The target is a bacterial cysteine dioxygenase, with the sequence MPTDCPGLADLIARLDRSVEAGDAAAITKAVKADLEEVLGTGALKLPAQFTVARPEAYARRLLYRDPAGRYSAIVMTWGPGQGTAVHDHGGLWCVEGVVDGEIAVTQYLVEPEADGYFCVTPIGALLAGTGSAGCLIPPTDHHVLANARPARASVTLHVYGGDLDDCTVFLPATPDGRYAATMKSLSFNV

The starting design is a 63-residue minibinder, with the sequence MIIANPSGNKLEVEYDKFIKTKKDLDEFKAEFAAEFPDYAEQFEIVGLPPLNPNATVLFFQRK

A model of the two together, with the target as the first chain:
Amino acid sequence: MPTDCPGLADLIARLDRSVEAGDAAAITKAVKADLEEVLGTGALKLPAQFTVARPEAYARRLLYRDPAGRYSAIVMTWGPGQGTAVHDHGGLWCVEGVVDGEIAVTQYLVEPEADGYFCVTPIGALLAGTGSAGCLIPPTDHHVLANARPARASVTLHVYGGDLDDCTVFLPATPDGRYAATMKSLSFNV
Amino acid sequence: MIIANPSGNKLEVEYDKFIKTKKDLDEFKAEFAAEFPDYAEQFEIVGLPPLNPNATVLFFQRK
């Protein structure tokens, strides 16, 4: 846990209240409002160790883990050209906000087919800027994130309803445009 | 039933059916365009929020 991170204590206090709001829909609505306020005002000042980009892939760094196991907060840093495949969030609710920069977000429907492949349909896309946040709850929690800044990193904050240790990734697999699922282990970067 | 709530460059749409498949999404788009043709021309879907047990809410943004 970082020893000097202005705004972190206030964020934790907000999240501690919001994760008690009720079901996943109530929790994610409250957490979204927390992120919009904290990130929109610039109150959270992350140390550089959380925001430095990795040249080979995006960075994933643990900011805070609730001792009661109700949620975790993770900082992700996206260098130029970095993004994800279509993925889920391991069965957890999540709320994701932009700390600094601009992220292209595309949401998908994912439907299993009888032969084990998946039909993957885009629902919509948006450019998410600093201070904005969005919610995802299974089973409609499939998306792609990509840094929309061509020459600068973007930084996001992700709150999950537990420890997100793995997720399912969907990759193009067939000539007719269907996808295959594979499990991806998620670890933290230095 | 579709309820459209405009606010500037954003439109929040309430829909009384779940959207889980491409067929559901296509059906919603057809119903929405039939009932709100001006909105369908001016706005595009940007997201499908978390499932609500009583309704689906879709987010749109002005094109």

The site is a stretch of the target's β-structure and an adjoining loop. The strands present Gln107, Leu109, Glu111, Thr121, Ile123, Ala125, Leu126 and Cys135, and the loop runs from Ile137 to Thr140. The binder meets this surface in two places. The start of its first helix and the loop before it lie against the target's Leu109, Glu111 and Thr121, while its third strand, from Ile45 to Leu51, runs past Ile123 and Gln107 toward the target's loop.

All structures and effects described here come from computation, and though plausible, none has been checked by experiment. Each round alters the parent sequence, meaning the best design so far, and is judged against it.

Round 1 makes the substitution Lys22→Glu, and computed binding goes down sharply. The binder's Lys22, at the start of the first helix, rests against the target's Thr121 and forms a backbone hydrogen bond with Glu111. With glutamate there, the model finds no reliable placement for the binder. Glutamate could in principle make the same backbone bond, so the likelier trouble is the negative charge it brings next to Glu111.

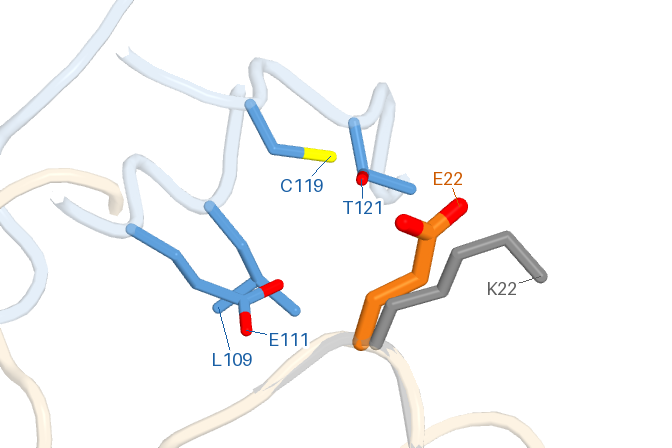
Lys22→Glu overlaid on the parent's pose near the target's Leu109, Glu111, Cys119 and Thr121, with the old side chain gray, the new one orange and target residues blue. The close-ups each come from a single predicted structure, whose polar contacts are dashed; some don't hold up in repeat predictions, and the text doesn't count them.

Round 2 combines Ile45→Thr with Leu48→Pro, and the pair is predicted to impair binding. Both original side chains lie against the target's Ile123, and the backbone of Leu48 hydrogen-bonds to Gln107. The variant has no trustworthy pose. Threonine offers less hydrophobic surface, and proline lacks an amide hydrogen and tends to disrupt strands, so either could be responsible.

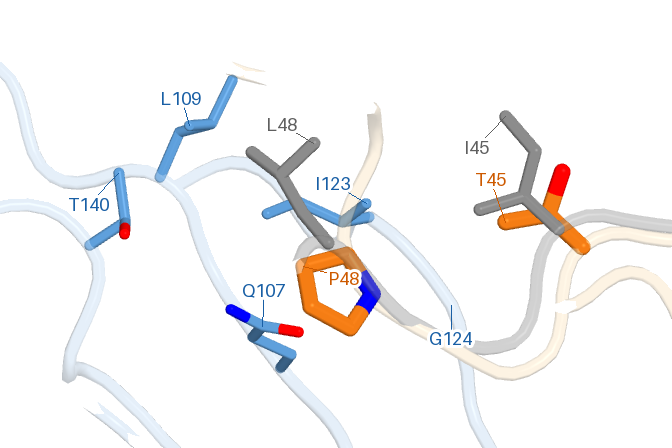
Ile45→Thr and Leu48→Pro overlaid on the parent's pose, with the target's Gln107, Leu109, Ile123, Gly124 and Thr140.

In round 3, Asn5→Thr leaves computed binding essentially unchanged. The position is in the binder's first strand, where neither residue makes a lasting contact with the target. Asn5 stays.

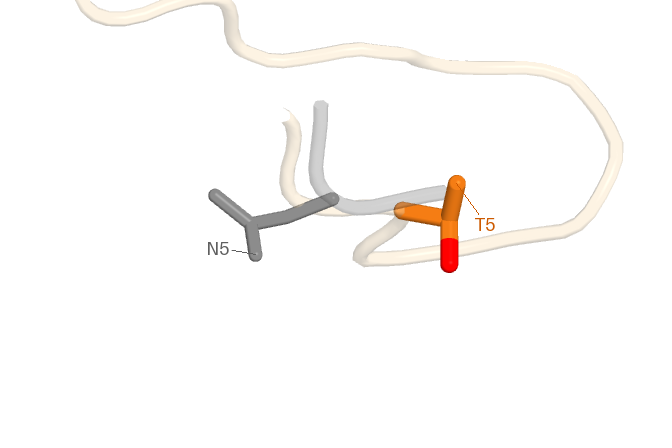
Asn5→Thr, with no target residue near enough to be drawn.

Round 4 tries Ile45→Ala alone, which is expected to reduce affinity greatly. Isoleucine meets the target's Ile123, but with alanine the binder can no longer be docked with confidence. A methyl group is probably too short to bridge the gap, which suggests that the pose depends on this hydrophobic contact.

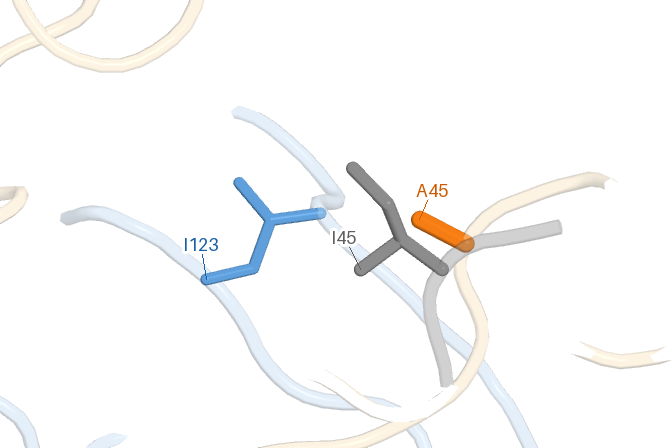
Ile45→Ala beside the target's Ile123.

Round 5 pairs Phe18→Leu with Ile45→Leu, and the variant is predicted to bind more tightly. Position 18, in the loop before the first helix, has no stable contact with the target before or after. Leu45 lies against Ile123 as isoleucine did, offering the same hydrophobic bulk branched one carbon farther out. That shape may fit better, or Leu18 may act through the binder's own fold, and this round cannot separate the two. Both substitutions enter the parent sequence.

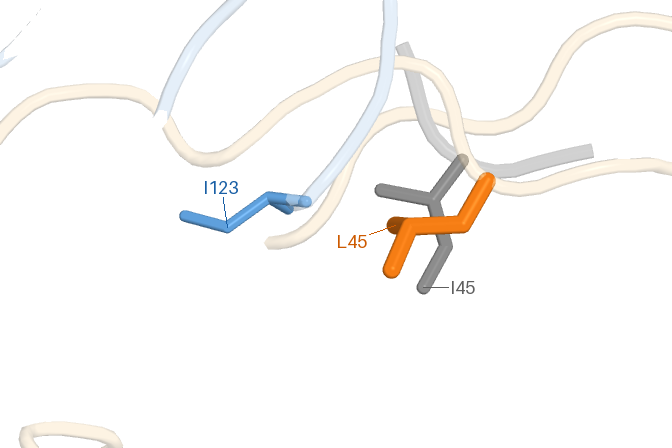
Ile45→Leu beside the target's Ile123.

With Thr21→Lys in round 6, computed binding drops steeply. The binder's Thr21 sits against the target's Glu111, and the lysine variant yields no dependable pose. A positive charge beside a glutamate looks attractive, but Thr21 immediately precedes the first helix, where a short side chain with a hydroxyl often caps the exposed backbone amides. Lysine would be poor at that job.

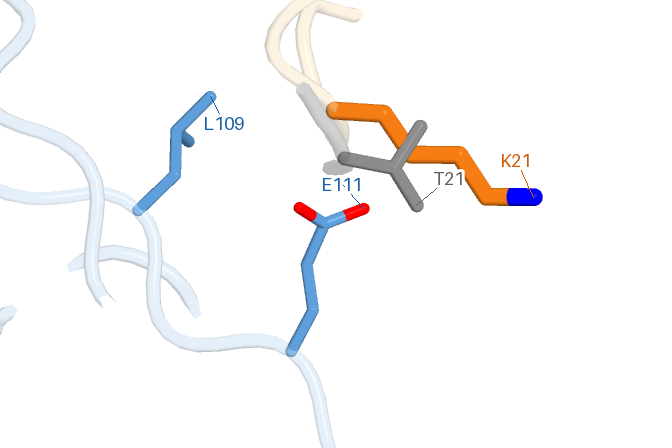
Thr21→Lys near the target's Leu109 and Glu111.

Round 7 introduces Leu51→Lys, which is predicted to improve binding. In the parent, Leu51 touches the target's Thr140 from the end of the third strand, whereas lysine has no persistent partner. The contacts therefore do not explain the gain, though a charged residue may be more comfortable at the rim of the interface. Lys51 is carried forward.

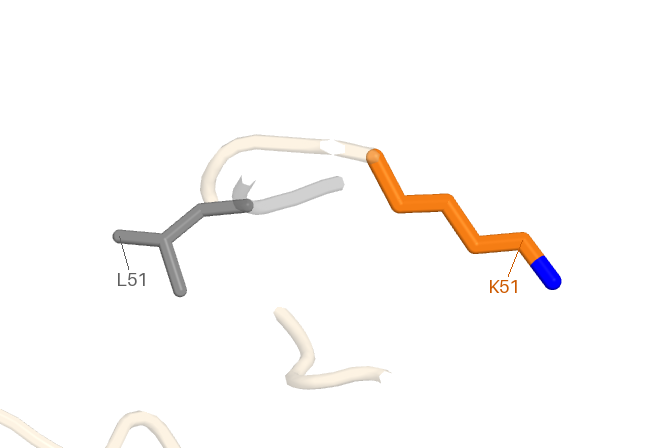
Leu51→Lys with the old binder overlaid on the new pose and no target residue near enough to be drawn.

In round 8, Gly47→Met is expected to enhance affinity. Gly47, within the third strand, only grazes the target's Gln107 and Ile123, while methionine reaches Leu126. The added hydrophobic contact may help, and replacing a flexible glycine could also steady the strand. Met47 joins the parent sequence.

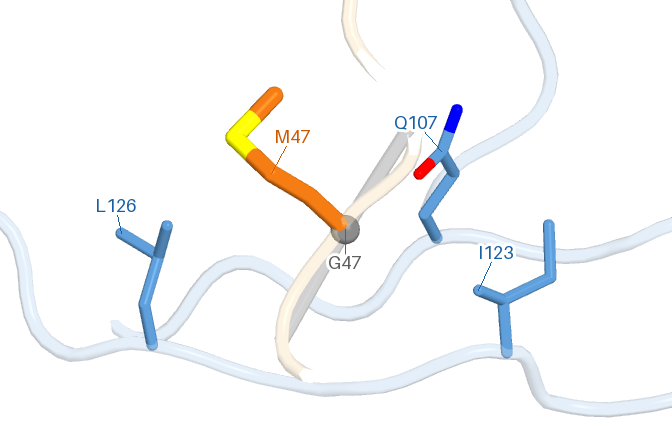
Gly47→Met with the target's Gln107, Ile123 and Leu126.

Round 9 makes Leu45→Asp, and the variant is predicted to bind much more weakly. Leucine covers the target's Ile123, and with aspartate the model cannot settle on a bound arrangement. A short, charged side chain would have to shed water against a nonpolar surface that offers nothing in return. Like the alanine result, this points to a need for hydrophobic bulk here.

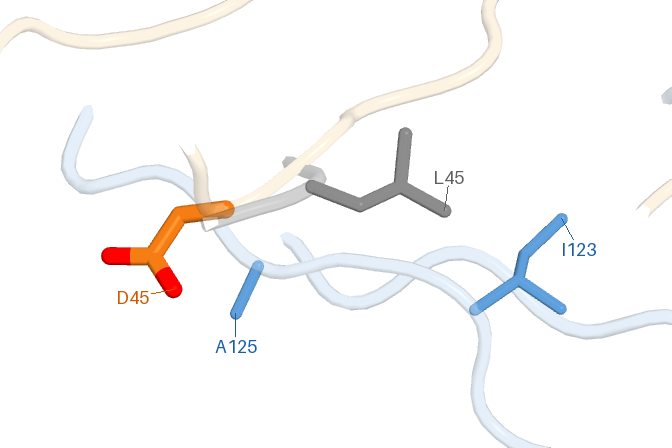
Leu45→Asp near the target's Ile123 and Ala125.

Round 10 tests Thr21→Val, and computed binding goes down by a wide margin. The pose that held Thr21 against the target's Glu111 is no longer recovered with confidence. This is an informative comparison, because valine has nearly the shape of threonine, with a methyl in place of the hydroxyl. The hydroxyl thus seems to matter, whether as a helix cap or as a polar neighbour for Glu111.

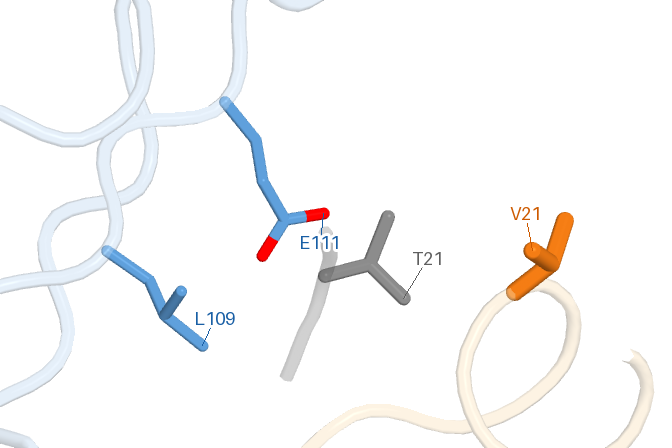
Thr21→Val overlaid on the parent's pose near the target's Leu109 and Glu111.

The substitution in round 11, Lys22→Pro, is predicted to impair binding severely. Lysine supplies the backbone hydrogen bond to the target's Glu111 and the contact with Thr121, and the proline variant has no credible pose. Proline is often welcome at the start of a helix, but it has no amide hydrogen to donate to a carboxylate. Like glutamate, it also gives up lysine's reach and positive charge.

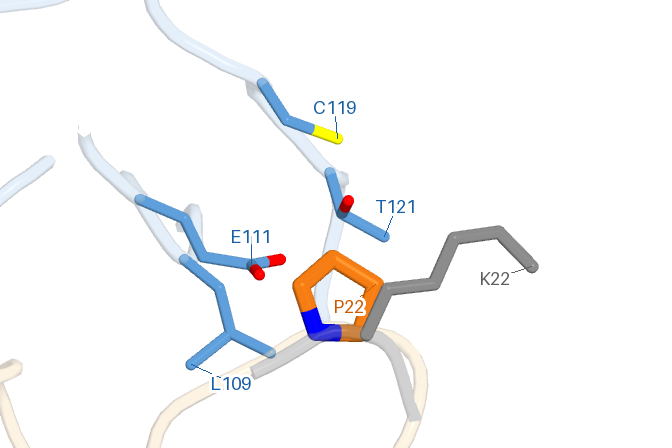
Lys22→Pro overlaid on the parent's pose, with the target's Leu109, Glu111, Cys119 and Thr121.

In round 12, Thr21→Ile is expected to reduce affinity substantially. Where threonine sat against the target's Glu111, isoleucine leaves the binder's position uncertain. It keeps the β-branch and adds nonpolar surface, apparently to no benefit. Lysine, valine and isoleucine all lack the hydroxyl, which is the simplest explanation for their shared outcome.

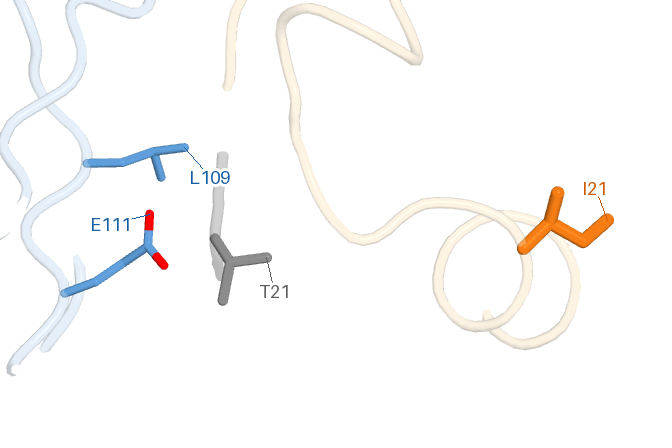
Thr21→Ile overlaid on the parent's pose beside the target's Leu109 and Glu111.

Round 13 brings Leu45→Phe together with Pro50→Gln, and computed binding falls markedly. Phe45 only brushes the target's Ile123, which leucine covered. Pro50 lay against Cys135 and Ile137, whereas Gln50 keeps Ile137, loses Cys135, and both touches and hydrogen-bonds to Thr140. The whole binder shifts: its Leu25 gains Ile123 and its Leu48 presses against Gln107, but its Ile19 leaves Leu109 and its Lys22 leaves Thr121. The aromatic ring may fit poorly, or losing proline may loosen the strand. Whichever is responsible, the new hydrogen bond does not compensate.

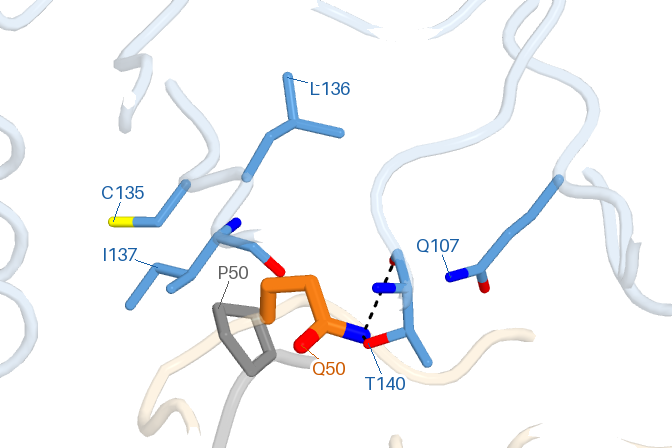
Pro50→Gln with the target's Gln107, Cys135, Leu136, Ile137 and Thr140.

Round 14 makes Pro49→Ile, and the variant is predicted to bind far more tightly. Pro49 has no sustained contact with the target, but isoleucine settles against Cys135 and Ile137, a nonpolar patch that suits it. The rest of the interface adjusts, with the binder's Lys20 gaining Pro139 and its Leu48 gaining Thr140. Meanwhile Ile19 loses Leu109, Met47 loses Leu126, and a backbone hydrogen bond between Val46 and the target's Ala125 disappears. The gain could come from the new packing, from freeing the strand of a proline, or from both. Ile49 becomes part of the parent sequence.

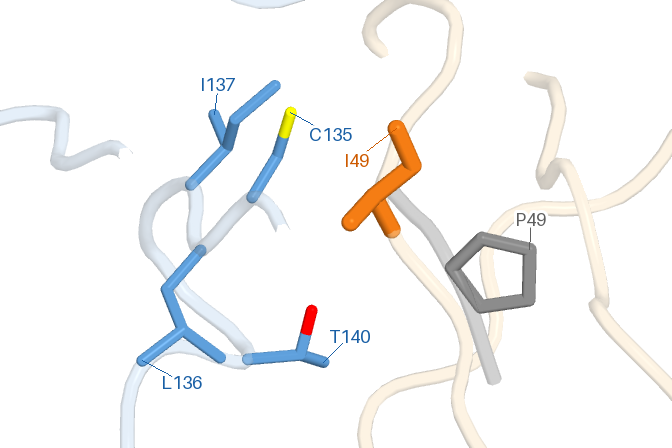
Pro49→Ile with the target's Cys135, Leu136, Ile137 and Thr140.

In round 15, Lys20→Leu makes no appreciable difference to predicted affinity. From the loop before the first helix, either side chain rests against the target's Pro139. The aliphatic stem of lysine presumably serves as well as leucine does, and Lys20 is retained.

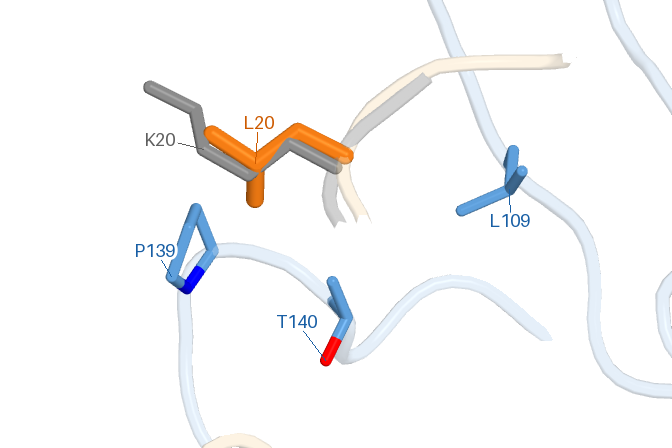
Lys20→Leu near the target's Leu109, Pro139 and Thr140.

Round 16 tries Pro50→Ile, which is predicted to impair binding. Pro50 lies against the target's Ile137, while isoleucine moves along the loop to Pro139 and Thr140. The binder's Ile49 then loses Cys135 and Ile137, and its Lys20 loses Pro139. Proline here may hold the strand in a shape that presents its neighbour to the target. That would also fit the glutamine variant, although there a second substitution clouds the comparison.

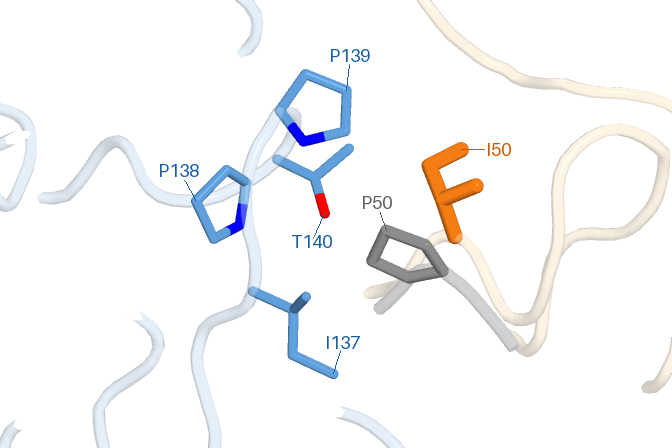
Pro50→Ile beside the target's Ile137, Pro138, Pro139 and Thr140.

With Ile49→Gln in round 17, computed binding stays about level. Glutamine only skims the target's Cys135, Ile137 and Thr140, giving up isoleucine's close fit, but the backbone hydrogen bond between the binder's Val46 and the target's Ala125 returns. The two effects may offset each other. Since a polar residue does about as well, much of the gain in round 14 may have come from removing proline. The parent keeps Ile49.

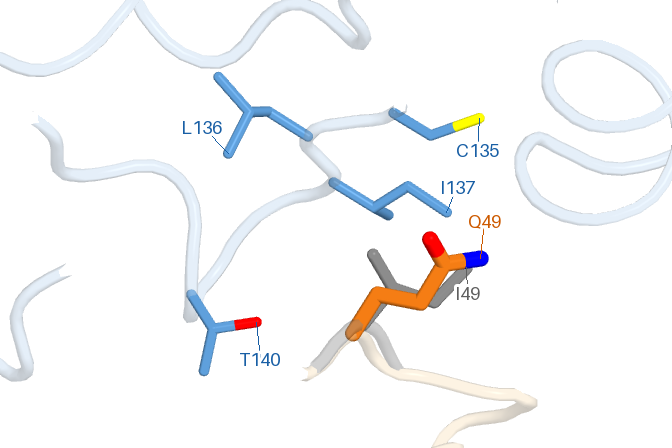
Ile49→Gln with the target's Cys135, Leu136, Ile137 and Thr140.

The best design overall is the one from round 14, carrying Phe18→Leu, Ile45→Leu, Gly47→Met, Pro49→Ile and Leu51→Lys. It is predicted to bind far more tightly than the starting design, with a confidently modelled interface, and its sequence is MIIANPSGNKLEVEYDKLIKTKKDLDEFKAEFAAEFPDYAEQFELVMLIPKNPNATVLFFQRK

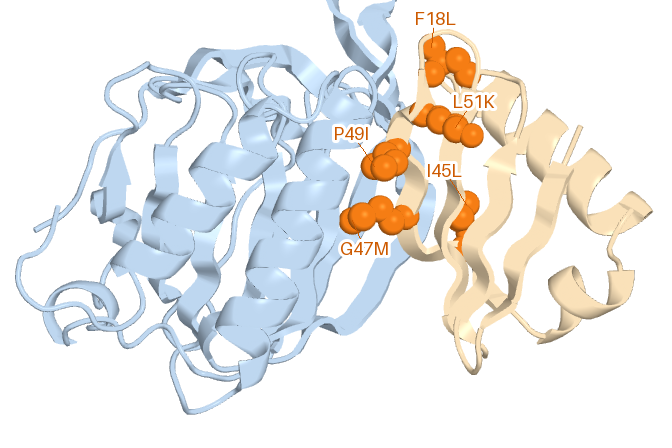
The whole final complex, with the target pale blue, the binder pale orange and the side chains that differ from the start as orange spheres.

For this target, the predictions favor a binder with a polar anchor at the start of its first helix and a largely hydrophobic strand alongside. The anchor is Thr21 and Lys22, facing the target's Glu111 and Thr121. Position 21 appears to need its small, hydroxyl-bearing side chain, so lysine and aliphatic replacements are best avoided, as are an acidic residue or proline at 22. Nearby, the binder's Leu25 covers Leu109 and Ile123, and position 20 can meet Pro139 with either lysine or leucine.

Along the strand, the predictions favor leucine or isoleucine at 45 against the target's Ile123. Small or charged residues there fare badly, and threonine and phenylalanine, each tested only with another substitution, give no encouragement. In the best design, Val46 lies against Ala125 and Leu126, and Leu48 touches Ile123 and Thr140 while its backbone bonds to Gln107. Methionine is preferred to glycine at 47, even though its contact with Leu126 does not persist, and lysine is preferred to leucine at 51. The neighbouring prolines of the starting design call for opposite treatment: position 49, facing Cys135 and Ile137, does better with isoleucine or glutamine, while position 50, against Ile137, is best left as proline.